# Reading a nanobody interface with a Caldisphaera UPF0033 protein

The nanobody covered a mostly helical surface on the UPF0033 domain-containing protein from Caldisphaera. One helical stretch presented an arginine and another a glutamate, amid aromatic and aliphatic side chains. All structures and binding outcomes here were computed, and none was measured.

Target sequence: MSAQQYDYRGKECPEGYVLVTRLLSKLNPGETIEVIMDSWRCATMIAYEFAKVASIEMKVDKLNQKDIKFVFKKKVQ

Starting nanobody: DVQLVESGGGLVQPGGSLRLSCAASGFTFSLRVMGWFRQAPGKEREFIGGISRSGSFAYYAVSVKGRFTISRDNSKNTLYLQMNSLRPEDTAVYYCAASKLFVLDREEDAAYWGQGTLVTVSS

Predicted complex (target, then binder):
């Protein structure tokens, strides 16, 4: 099934950070979500904080000049 | 054994400053979001602020934003709270907390708690 997508454009940090970290804390093993953001500063902070989190796979794509998409997956085990 | 030990509490005049420390042991400090809560007499414990694992990023409750600053030193396994422009309503027991997972802004997010340090703001 397709991953659930959360549209957090317009969210600045710290609100954006808290929202994303709460989503990630509720992920089930094997589950994938997508998060759309347009605050590059906030997205960069989130990426930095999760770059080395072993239980979470993270991919970051630039969708256009403004919008950034995260794909997060919680590893099984 | 997991321990979080707060220190630095005491009596201070309104407008004054205090710096609290929280020494952590028994877990990998750098893997946890850390934060501060407080509890005034007869009230529920309230979240006052948290800080990301790396310490690059802190966030605050509205009641303390602009007056309080959270920092951490992962090399010393220590969390700090700098409190400025203190008011009588800041009188409380202050608790250090470590997250279960990736977020900390509610009591249920915490895996570990300290015993607390009393801060009294009075003339």
């Amino acid at each position: 099934m397709s991953a659930q997508q959360y549209d957090y454009r317009g969210k600045e940090c710290p609100e954006g950070y808290v929202l994303v970290t709460r989503l990630l804390s509720k992920l089930n093993p094997g589950e994938t979500i997508e998060v759309i953001m347009d605050s590059w500063r906030c997205a960069t902070m989130i990426a930095y904080e999760f770059a080395k989190v072993a239980s979470i796979e993270m991919k970051v794509d630039k969708l256009n000049q403004k919008d950034i998409k995260f794909v997060f997956k919680k590893k099984v085990q | 054994d997991v321990q979080l030990v707060e220190s630095g509490g005491g009596l201070v005049q309104p407008g004054g400053s205090l710096r609290l420390s929280c020494a952590a042991s028994g877990f990998t400090f750098s893997l946890r979001v850390m934060g501060w809560f407080r509890q005034a007499p007869g009230k529920e414990r309230e979240f006052i602020g948290g800080i990301s694992r790396s310490g690059s990023f802190a966030y605050y409750a509205v009641s303390v934003k602009g007056r309080f600053t959270i920092s951490r030193d992962n090399s010393k396994n220590t969390l700090y709270l700098q409190m400025n422009s203190l008011r009588p309503e800041d009188t409380a027991v202050y608790y250090c907390a470590a997250s279960k997972l990736f977020v900390l802004d509610r009591e249920e997010d915490a895996a570990y708690w300290g015993q607390g340090t009393l801060v009294t703001v009075s003339s």

Numbering is sequential along each chain and follows no antibody scheme. At the start, the binder's CDR2 loop lay against target Glu49 and a patch around Pro14, Tyr17 and Met45, while CDR3 covered target Arg22 and nearby nonpolar residues. Each design was made from, and compared with, the best one so far, called the reference.

1. Glutamate went in place of binder Arg106, a CDR3 residue that rested against target Arg22 despite their like charges. The design scored below the reference and was dropped. Glu106 formed a salt bridge with Arg22, so the contacts did not explain the loss.

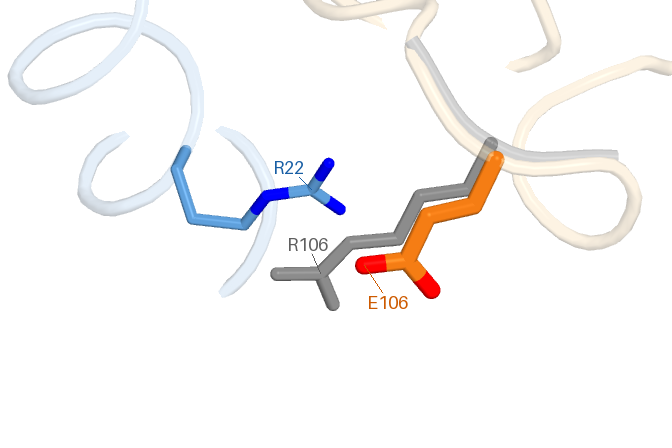
Glutamate (orange) in place of binder Arg106 (gray), with target Arg22 (blue). The close-ups each come from a single predicted structure, whose polar contacts are dashed; the discussion ignores those that don't recur across predictions.

2. Aspartate was put in place of Ser56 in the binder's CDR2, which touched target Tyr48 and hydrogen-bonded to Glu49. The predicted effect was negative, and serine stayed. Asp56 only grazed Tyr48, and binder Ser52 and Ser54 lost side-chain hydrogen bonds to Glu49, although binder Arg53 gained a salt bridge to it. A carboxylate beside the glutamate probably disturbed this network.

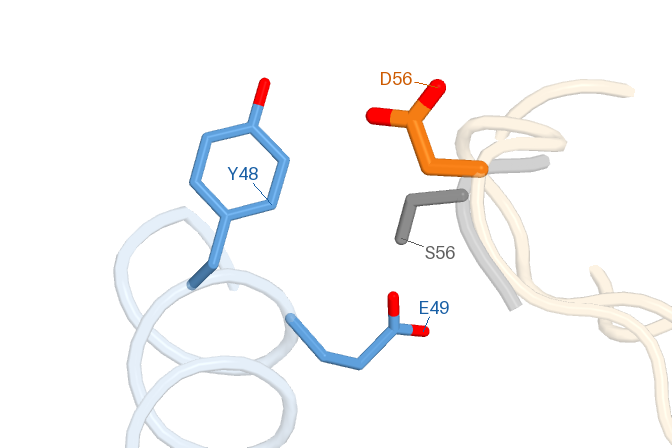
Aspartate in place of binder Ser56, with target Tyr48 and Glu49.

3. This design had leucine in place of binder Arg53, a CDR2 residue at the fringe of target Glu49, Lys52 and Val53. It scored about level with the reference and was not kept. Leu53 made a backbone hydrogen bond to Glu49, and the arginine side chain appeared dispensable.

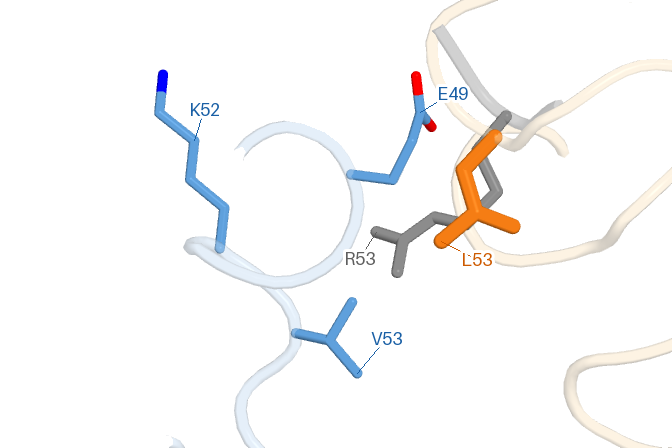
Leucine in place of binder Arg53, with target Glu49, Lys52 and Val53.

4. Proline went in place of the same loosely engaged Arg53. A predicted gain made this design the reference. Pro53 only brushed target Tyr17 and Glu49, so contacts offered little explanation. Unlike leucine, proline restricts the backbone, and it may have steadied a useful loop shape.

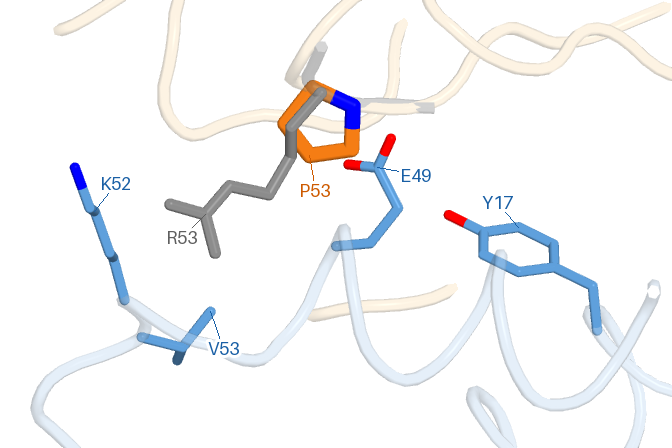
Proline in place of binder Arg53, with target Tyr17, Glu49, Lys52 and Val53.

5. With Pro53 present, glutamate was again put in place of binder Arg106, which still lay against target Arg22. The result was a predicted loss, and arginine remained. This time Glu106 hardly reached Arg22, and binder Ser56 lost contact with target Tyr48. Binder Asp105 and Asp109 already paired with Arg22, so another acid may have crowded the loop with negative charge.

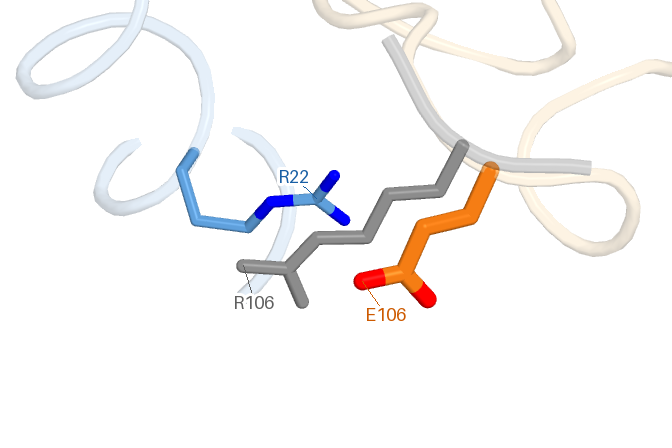
Glutamate in place of binder Arg106, with target Arg22.

6. Glycine went in place of Phe57 in the binder's CDR2, whose ring covered target Cys13, Pro14, Tyr17 and Met45. The prediction hardly moved, and the reference stood. Gly57 kept only a faint contact with Met45, and binder Ser56 came away from target Tyr48. Despite its broad contact, the ring seemed to bring little net benefit.

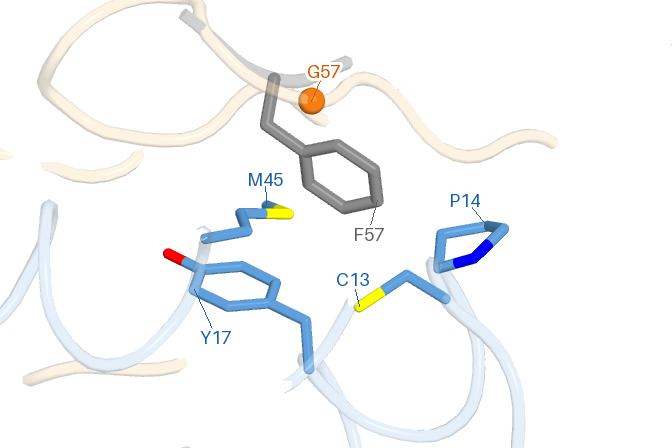
Glycine in place of binder Phe57, with target Cys13, Pro14, Tyr17 and Met45.

7. Phenylalanine was put in place of Val103 in the binder's CDR3, which sat against target Thr21 and Arg22 and made a backbone hydrogen bond to Ser25. The design scored far below the reference and was discarded. It could not be placed reliably on the target, leaving its contacts unknown. The ring may have been too large for a site so close to the helix.

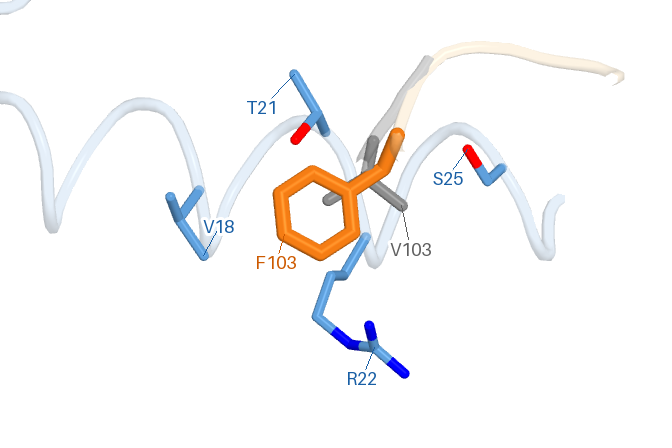
Phenylalanine in place of binder Val103, with target Val18, Thr21, Arg22 and Ser25.

8. Leucine went in place of Ser54 in the binder's CDR2, which made backbone and side-chain hydrogen bonds to target Glu49. The predicted effect was positive, and this design became the reference. Leu54 kept the backbone bond and lay against target Tyr48 and Glu49. Binder Gly55 and Ser56 gained backbone bonds to Glu49, while Ser56 shifted from Tyr48 to target Met45. Added nonpolar contact and backbone bonding plausibly outweighed the lost hydroxyl.

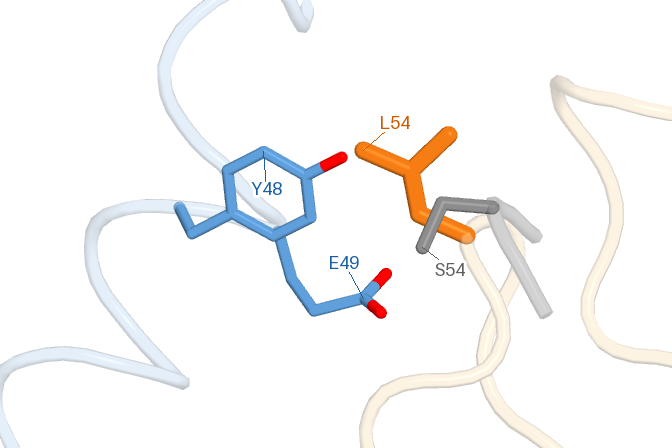
Leucine in place of binder Ser54, with target Tyr48 and Glu49.

9. This design carried glutamate in place of binder Asp105, a CDR3 salt-bridge partner of target Arg22. The predicted effect was neutral, and aspartate was retained. Glu105 preserved the bridge, though binder Val103 lost contact with Arg22. The site apparently accepted either length of acid.

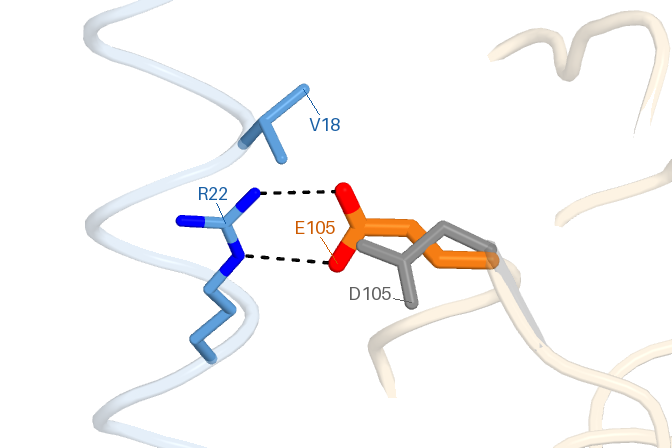
Glutamate in place of binder Asp105, with target Val18 and Arg22.

10. Isoleucine went in place of binder Phe57, which by now touched target Ile46 and Glu49 as well as Cys13, Pro14, Tyr17 and Met45. The design scored above the reference and replaced it. Ile57 touched just Pro14, Tyr17 and Met45. Binder Ser56 traded its packing against Met45 and Glu49 for target Tyr48, and binder Gly55 lost its bond to Glu49. A compact aliphatic group may have fitted more easily than a ring while supplying packing that glycine lacked.

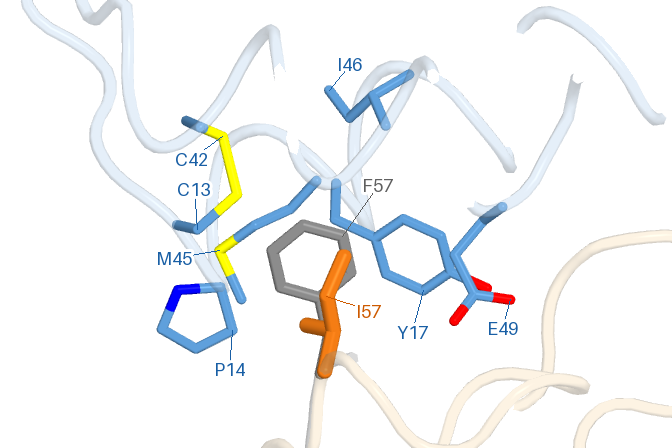
Isoleucine in place of binder Phe57, with target residues including Pro14, Tyr17 and Met45.

11. Tyrosine was put in place of binder Arg106, the like-charged neighbour of target Arg22. There was no clear predicted gain or loss, so the reference held. Tyr106 lay against Arg22 without the repulsion, suggesting, as the glutamate designs had, that the like charges cost little.

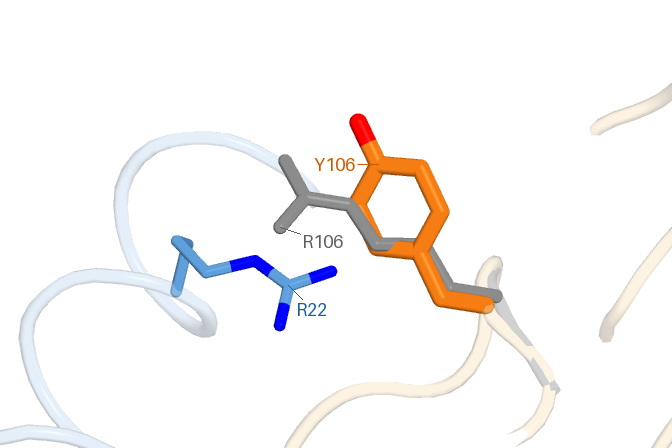
Tyrosine in place of binder Arg106, with target Arg22.

12. Tryptophan went in place of binder Ile57, which contacted target Pro14, Tyr17 and Met45. The predicted loss was large, and isoleucine stayed. Trp57 kept those partners and added target Cys13, but binder Tyr59 lost Tyr17. Binder Ser56 moved from target Tyr48 to Met45 and Glu49, and binder Gly55 regained its bond to Glu49. The bulky indole probably displaced its neighbours, at a cost the new contacts did not repay.

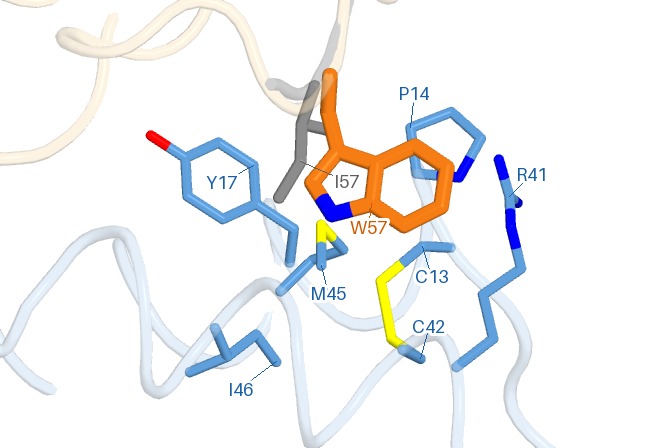
Tryptophan in place of binder Ile57, with target residues including Cys13, Pro14, Tyr17 and Met45.

13. Lysine was put in place of Ser52 in the binder's CDR2, which touched target Tyr17 and hydrogen-bonded to Glu49. The predicted effect was strongly negative, and the substitution was dropped. No dependable arrangement of the complex emerged. Although lysine could in principle pair with the glutamate, it probably did not fit the space that serine occupied.

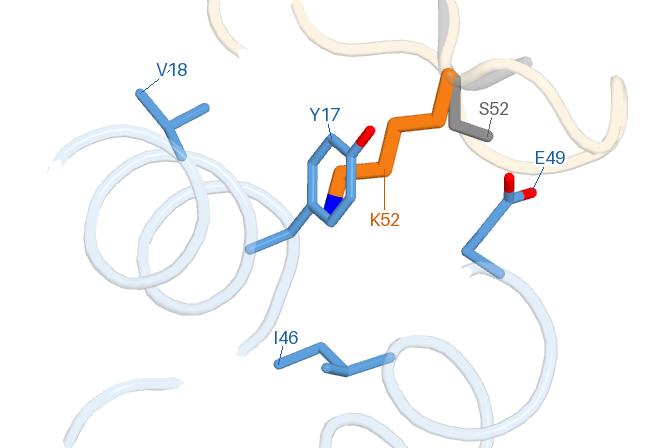
Lysine in place of binder Ser52, laid onto the reference's pose, with target Tyr17, Val18, Ile46 and Glu49.

14. This design had phenylalanine in place of Ala58 in the binder's CDR2, which only skimmed target Pro14. It roughly matched the reference and was not carried forward. Phe58 was just as marginal to Pro14, so the side chain likely pointed away from the interface.

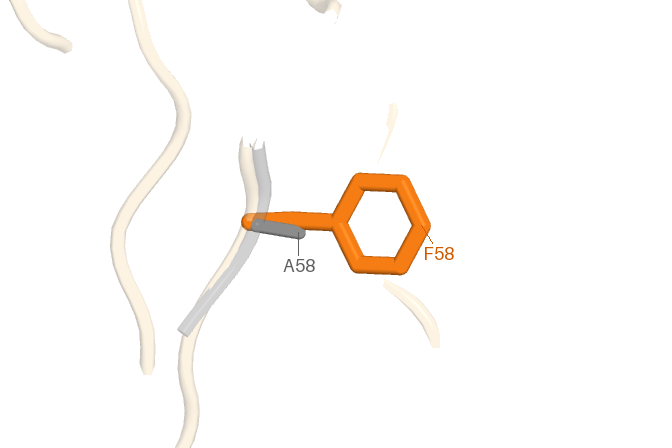
Phenylalanine in place of binder Ala58, with no target residue close enough to be drawn.

15. Leucine went in place of binder Ile57, on the patch formed by target Pro14, Tyr17 and Met45. The prediction was essentially unchanged, and isoleucine was kept. Leu57 exchanged Pro14 for target Cys13, suggesting that moderate size and aliphatic character mattered more than the exact branching.

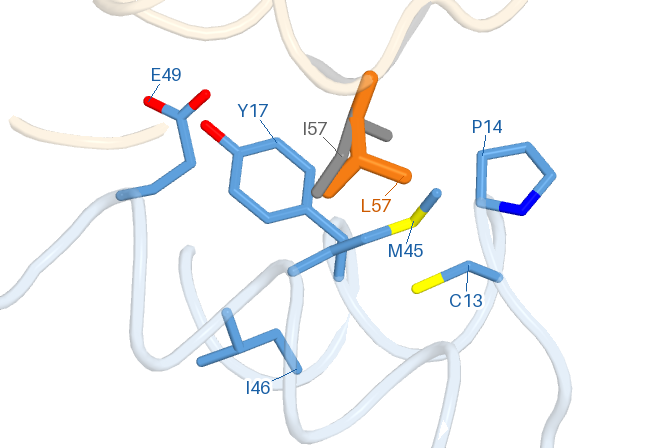
Leucine in place of binder Ile57, with target residues including Cys13, Pro14, Tyr17 and Met45.

16. Proline was put in place of binder Ser56, which touched target Tyr48 and made backbone and side-chain hydrogen bonds to Glu49. The design scored below the reference and was set aside. Pro56 kept the Tyr48 contact but no longer bonded to Glu49. Proline has neither a hydroxyl nor a backbone NH to donate, which likely accounted for the loss.

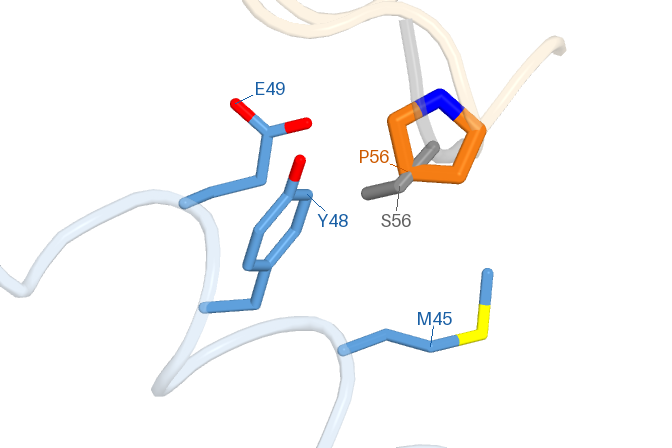
Proline in place of binder Ser56, with target Met45, Tyr48 and Glu49.

The best overall was design 10, with proline in place of Arg53, leucine in place of Ser54 and isoleucine in place of Phe57. It scored far above the starting nanobody, and its interface was predicted with confidence.

Final sequence: DVQLVESGGGLVQPGGSLRLSCAASGFTFSLRVMGWFRQAPGKEREFIGGISPLGSIAYYAVSVKGRFTISRDNSKNTLYLQMNSLRPEDTAVYYCAASKLFVLDREEDAAYWGQGTLVTVSS

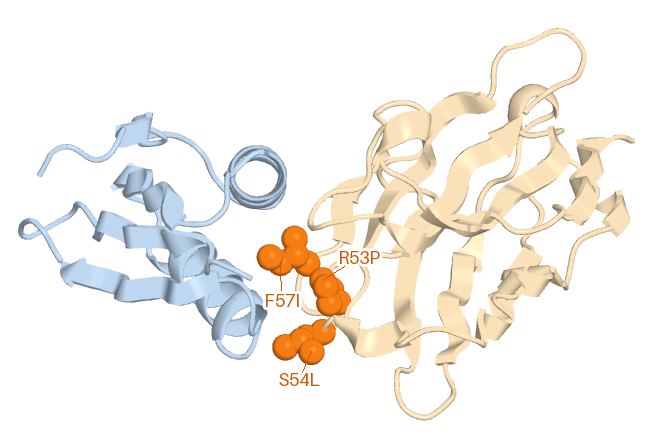
The whole final complex, with the target pale blue, the binder pale orange and the side chains that differ from the start as orange spheres.

The predictions favored a binder that met target Glu49 with small hydrogen-bond donors, Ser52 and Ser56. Around these, they favored proline at binder position 53, leucine at 54 against target Tyr48, and isoleucine or leucine at 57 against target Tyr17 and Met45. In CDR3, they supported keeping compact Val103 beside target Thr21 and accepted either acid at 105 for target Arg22. Binder Tyr59, Leu101, Phe102 and Asp109 also carried the modelled interface, with Phe102 against target Leu24, Phe50, Val53 and Ile56, but none was varied.

The largest predicted losses came from added bulk at closely packed binder positions: lysine at 52, tryptophan at 57 and phenylalanine at 103. Aspartate or proline at 56 and glutamate at 106 were also disfavored. On this surface, the predictions appeared to favor side chains of suitable size over those that simply added contacts or an opposite charge.